Q: The target is a DUF2695 domain-containing protein from Mycobacterium: MATSSDKERRKQLRDAYKQAEREAGPKLTRIDYEQLEDLLDYLEEQFDEEPCDHSARHAQRWAESRHIAWAGLAPELQEFGGYCDCEIVMNVVPEEVFG

The starting binder is a nanobody, numbered sequentially along its chain: QWQLVESGGGLVQAGGSLRLSCTASGFPFSDHLMAWYRQTAGNEREWVAFITSRGTTNYAKSVKGRFTISRDNAKNTVYLQMNSLKPEDTAVYYCATRGRLPGQPYGRYYWGQGTPVTVSS

What is the site like?

A: It is largely helical. The target presents acidic residues, including E37, D41, E44, D48 and E95, beside nonpolar surfaces formed by F47, C86 and M90 and by Y33, P94 and F98. All structures and outcomes here are computed predictions, unverified by measurement.

Q: How does affinity compare with the start after F to W at position 50, T to W at position 52 and N to A at position 58?

A: It is predicted to fall far short, so the start remains the working design. In the binder's CDR2, F50 rests on target F47, C86 and M90, T52 touches target F47, and N58 hydrogen-bonds to the backbone of target C52. The variant has no reliable pose. Two tryptophans may crowd this patch, but no replacement can be blamed alone.

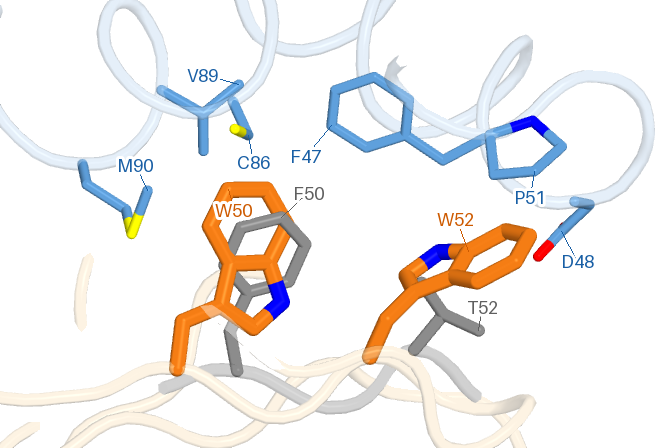
F to W at position 50 and T to W at position 52, old side chains gray and new orange, with target residues including F47 and M90 in blue. Here and below, any dashes link polar atoms that lie close in one sampled model; the description keeps to bonds found in a majority of the models.

Q: How would binding shift with H to Y at position 32?

A: It is not expected to shift, and histidine stays. Neither ring makes lasting contact with the target from this CDR1 position.

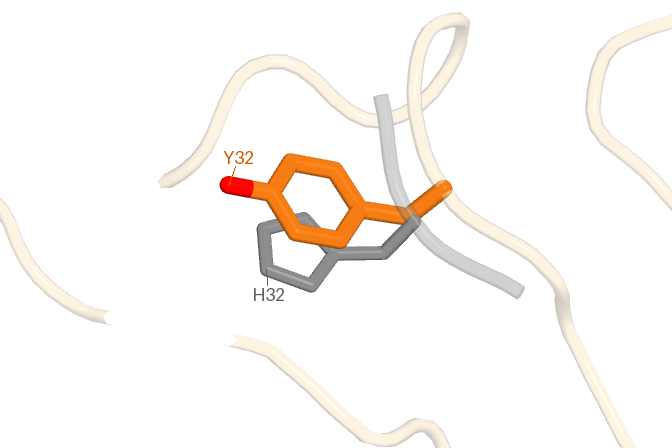
H to Y at position 32, with no target residue near enough to draw.

Q: What does T to N at position 52 do to recognition?

A: Predicted recognition suffers, so threonine stays. Asparagine exchanges packing against target F47 for hydrogen bonds to that residue's backbone and to target D48. These may not repay the loss of threonine's small nonpolar surface.

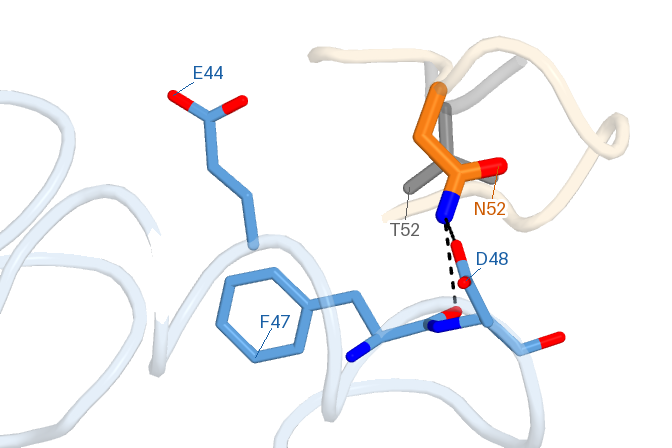
T to N at position 52, near target E44, F47 and D48.

Q: How does R to A at position 98 compare with the working design?

A: Its predicted affinity is far lower, and it is dropped. The binder's R98, in CDR3, forms salt bridges with target E37, D41 and E44 and lies against L40. Alanine yields no dependable pose, suggesting that arginine's reach and positive charge anchor the loop.

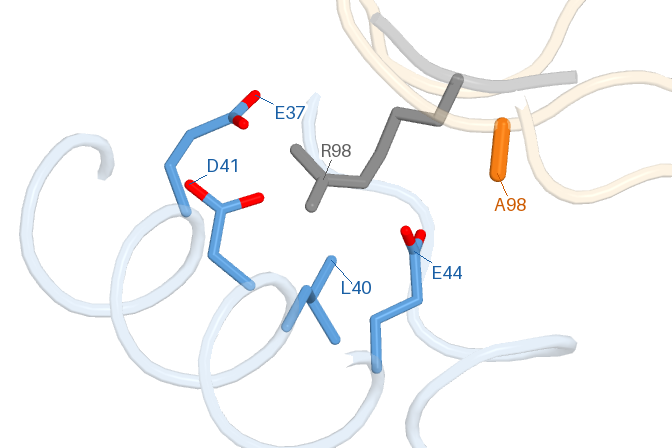
R to A at position 98, near target E37, L40, D41 and E44.

Q: Would binding move with R to Q at position 54?

A: Probably not, by the prediction, and the working design stands. Both side chains lean on target D48, so a charge at this CDR2 position seems optional. Elsewhere, binder R45 gains a salt bridge to target E96 and binder Y106 meets target E34, with no net benefit.

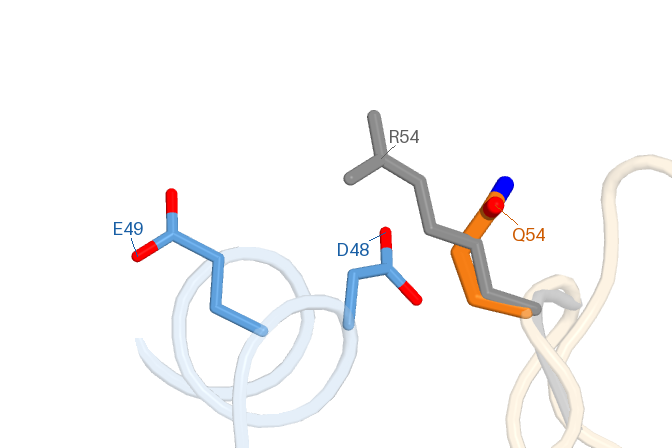
R to Q at position 54, near target D48 and E49.

Q: How does recognition respond to N to L at position 58?

A: It is predicted to suffer badly, so asparagine stays. It sits against target P51 and bonds to the backbone of target C52, whereas the leucine variant cannot be placed with confidence. A branched, nonpolar side chain may fit poorly beside exposed backbone.

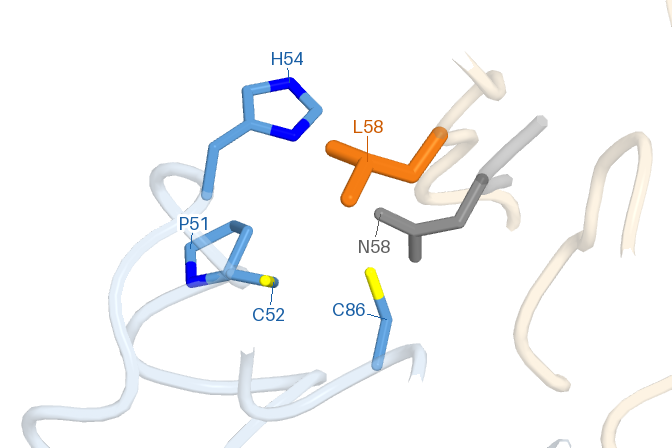
N to L at position 58, near target P51, C52 and C86.

Q: How does a step with L to R at position 33, R to K at position 54 and Y to R at position 106 compare?

A: It outperforms the working design in predicted affinity and takes its place. Binder R33 keeps leucine's contact with target E44, adds a salt bridge to it and reaches target V89. Binder K54 still meets target D48, and R106 still meets target Y33. Added positive charge may suit the acidic surface, but the credit belongs to the set.

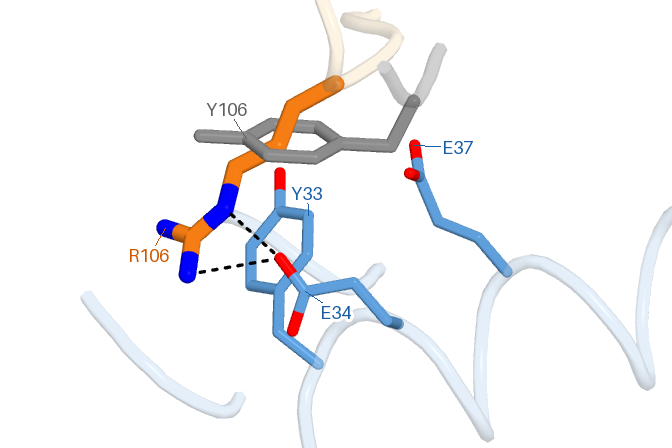
Y to R at position 106, near target Y33, E34 and E37.

Q: How would binding shift with R to F at position 106, G to Q at position 107 and Y to L at position 109?

A: It is expected to strengthen, and all three carry forward. Where arginine met only target Y33, F106 also lies against target P94, E95, F98 and G99. Binder Q107 keeps the backbone hydrogen bond to target E37, packs against E37 and P94, and pairs backbones with E95. Binder L109 merely grazes target V93, giving up tyrosine's packing there and its backbone bond to E95.

Binder R108 also gains a salt bridge to target E95, while R100 loses one to target D41. Better coverage of the nonpolar patch plausibly helps, though no replacement is isolated.

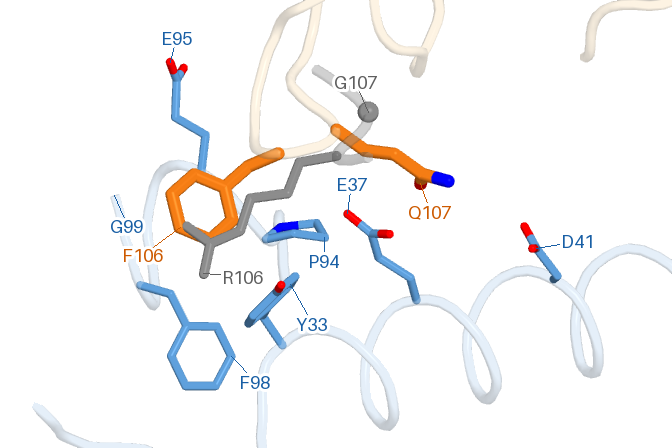
R to F at position 106 and G to Q at position 107, near target Y33, E37, P94 and F98, with the old binder laid onto the new pose.

Q: What happens to recognition with S to Y at position 53, R to Y at position 100 and P to F at position 105?

A: It deteriorates sharply in the prediction, and none is kept. The pose shifts, binder position 100 loses its salt bridge to target E37, and the new rings find almost nothing to touch. Binder F106 leaves target P94 and G99, and Q107 loses its bond to target E37. The combined bulk may displace CDR3.

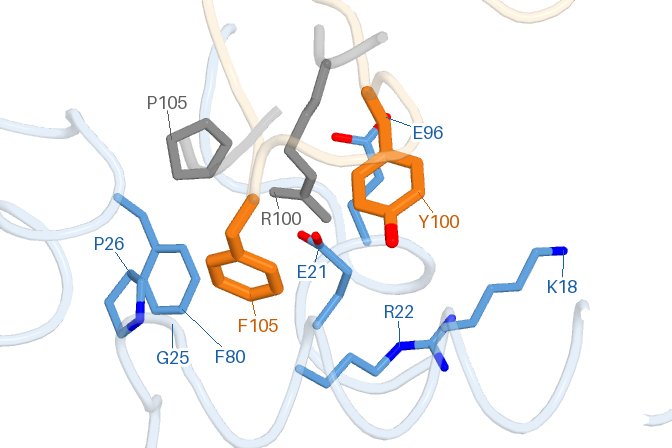
P to F at position 105 and R to Y at position 100, with target E21, R22 and F80 and the old binder laid onto the new pose.

Q: How does R to L at position 33 compare in affinity?

A: It is predicted to beat the working design, so this return to the starting residue is adopted. Leucine still packs against target E44, without the salt bridge or the contact with target V89. The contacts do not explain the gain, but it cautions against crediting arginine here for the earlier improvement.

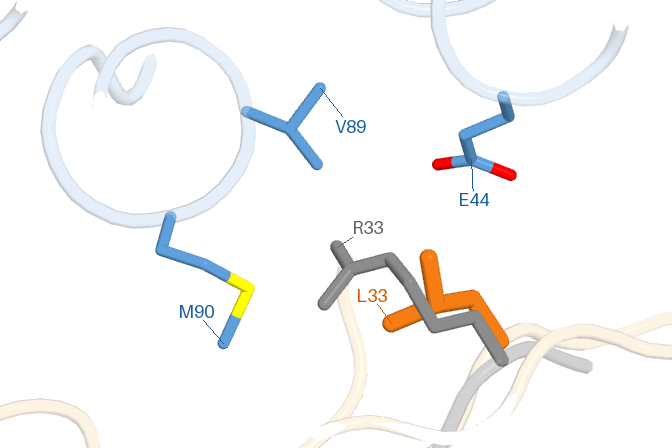
R to L at position 33, near target E44, V89 and M90.

Q: Would binding change with F to I at position 50, F to H at position 106 and R to T at position 108?

A: It is expected to weaken greatly, so the set is discarded. Binder I50 misses target C86, and H106 gains a hydrogen bond to target E95 but loses G99. The salt bridges from binder R108 and R45 to target E95 and E96 also disappear. Poorer packing and lost charge pairing may both contribute.

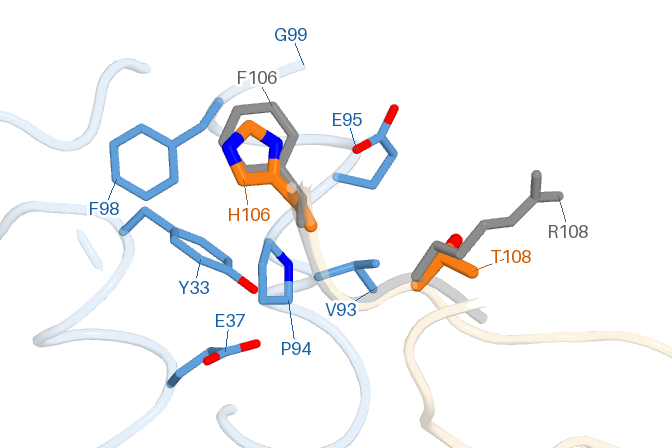
F to H at position 106 and R to T at position 108, near target Y33, E95 and F98.

Q: What is the effect on recognition of N to D at position 58?

A: Predicted recognition looks essentially the same, and asparagine remains. Aspartate keeps contact with target C86 but loses P51 and the bond to the C52 backbone. That bond therefore seems dispensable, and small size and polarity may be what leucine lacks.

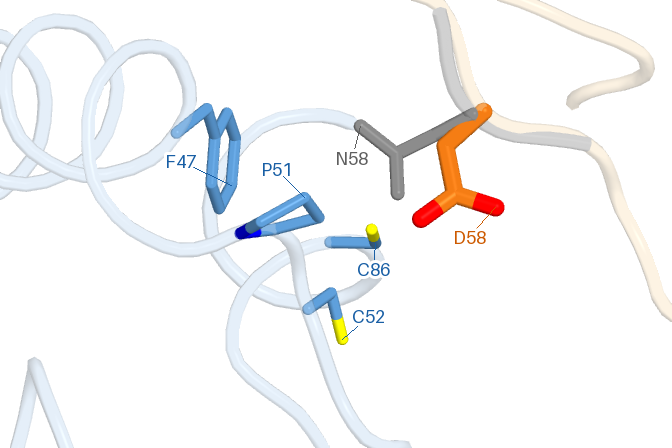
N to D at position 58, near target P51, C52 and C86.

Q: How does the variant with F to L at position 50, N to W at position 58 and R to N at position 108 compare?

A: Its modelled affinity falls far below the working design's, and it is dropped. Binder L50 keeps phenylalanine's partners, W58 spreads across target F47, E50, P51, C52 and C86, and N108 loses the salt bridge to target E95. Touching more residues need not mean fitting better, although the cause cannot be separated here.

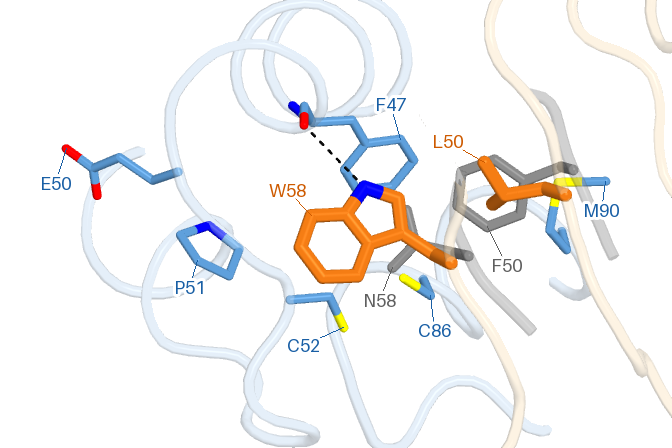
N to W at position 58 and F to L at position 50, near target F47, P51 and M90.

Q: How would binding shift with L to K at position 33, F to V at position 50 and P to V at position 105?

A: It is predicted to weaken, so nothing carries forward. Binder K33 forms a salt bridge with target E44 and V105 engages target Y33, but V50 loses target F47 and C86. Binder R98 also lets go of target L40 and E44, so lysine may simply be taking over an existing partner.

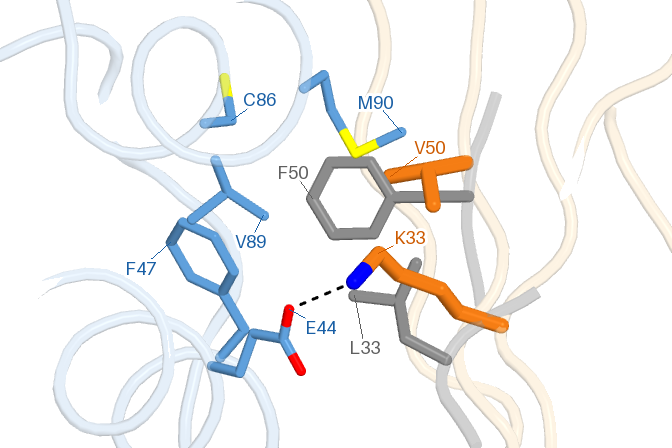
L to K at position 33 and F to V at position 50, near target E44, F47 and M90.

Q: What do P to T at position 28, T to P at position 57 and Q to E at position 107 do to recognition?

A: It is computed to be much the same, leaving the working design in place. Binder position 28 has no stable contact, and 57 only brushes target P51. Binder E107 brings negative charge near target E37 and D41 but keeps glutamine's backbone bonds and packing, which may explain the tolerance.

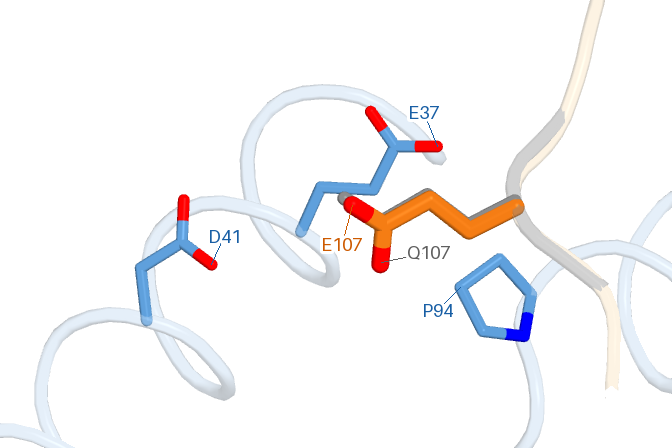
Q to E at position 107, near target E37, D41 and P94.

Q: How does Q to H at position 107 compare?

A: It falls short in predicted affinity, so glutamine stays. Histidine retains the same contacts and even adds a hydrogen bond to target E37, leaving the loss unexplained. Its ring may fit less easily than flexible glutamine or glutamate.

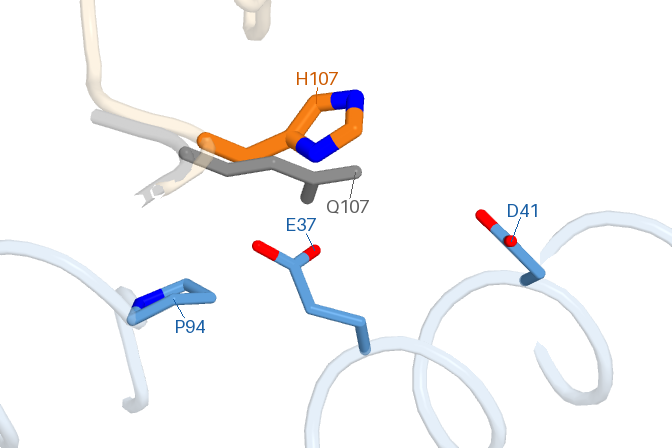
Q to H at position 107, near target E37, D41 and P94.

Q: Would binding move with P to T at position 28, T to P at position 57 and F to Y at position 106?

A: No real shift is expected, and the step is not adopted. The first two remain peripheral. Binder Y106 covers the same target residues as phenylalanine, suggesting that the patch accommodates an added hydroxyl.

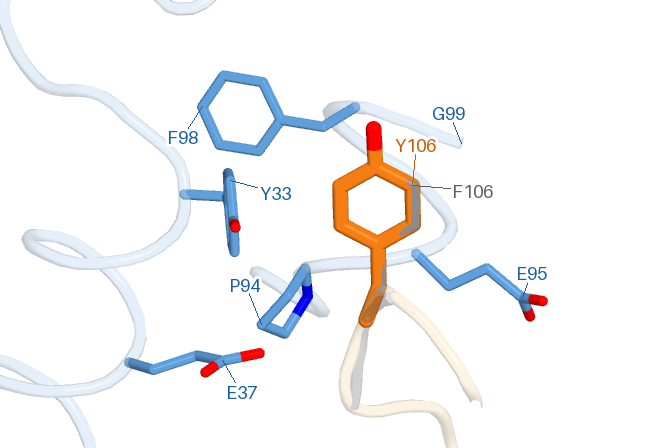
F to Y at position 106, near target Y33, P94 and F98.

Q: How is recognition affected by T to P at position 52, F to H at position 106 and L to P at position 109?

A: It is predicted to suffer heavily, and the working design stands. Binder P52 loses the hydrogen bond threonine now makes to target D48. Binder H106 bonds to target E37 but retains only Y33 from its former patch, while P109 still meets target V93. Binder R98 loses target L40 and E44. The prolines may distort the loops, but their effect is entangled with histidine's.

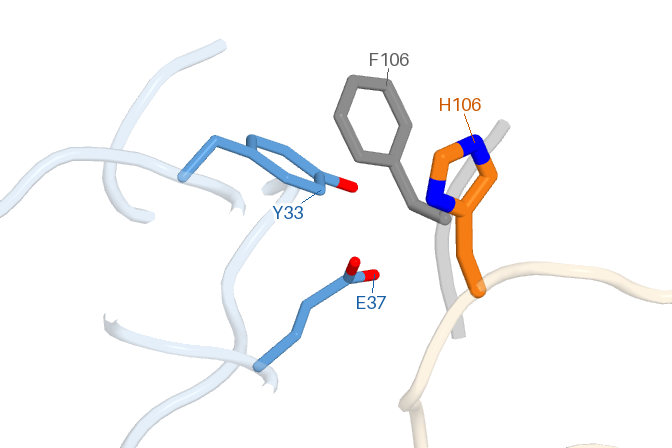
F to H at position 106, near target Y33 and E37, with the old binder laid onto the new pose.

Q: Which design comes out best overall?

A: The one carrying K54, F106, Q107 and L109, predicted to bind far better than the start, with a confidently modelled interface: QWQLVESGGGLVQAGGSLRLSCTASGFPFSDHLMAWYRQTAGNEREWVAFITSKGTTNYAKSVKGRFTISRDNAKNTVYLQMNSLKPEDTAVYYCATRGRLPGQPFQRLYWGQGTPVTVSS

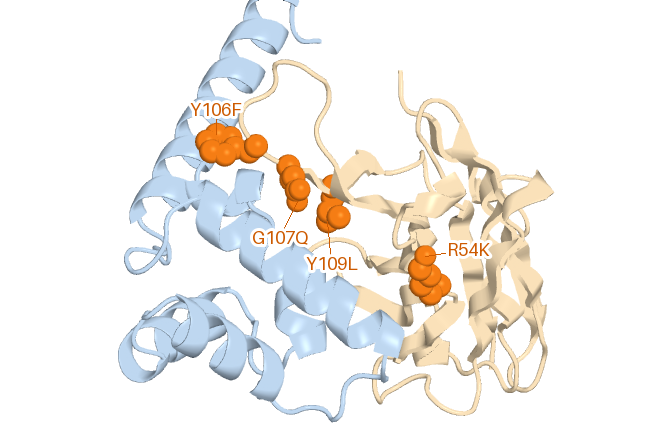
The final complex, target pale blue and binder pale orange, with side chains that differ from the start as orange spheres.

Q: What does this target want from a binder?

A: The predictions favor covering both nonpolar patches. Binder F50, alongside framework Y37 and W47, covers the patch around target M90, while phenylalanine or tyrosine at binder position 106 covers the one around target P94. They also favor arginine at 98 facing target E44, threonine at 52, a small polar residue at 58, leucine over arginine at 33, and glutamine or glutamate at 107. Binder R100 and R108 pair with target E37 and E95, though their value, like that of F50 and F106, is inferred only from combined replacements.

They disfavor removing the binder's R98, placing large or nonpolar residues at 58 or histidine at 107, and, less certainly, shrinking F50 or putting histidine at 106. An extra hydrogen bond or salt bridge is not enough by itself to improve predicted binding.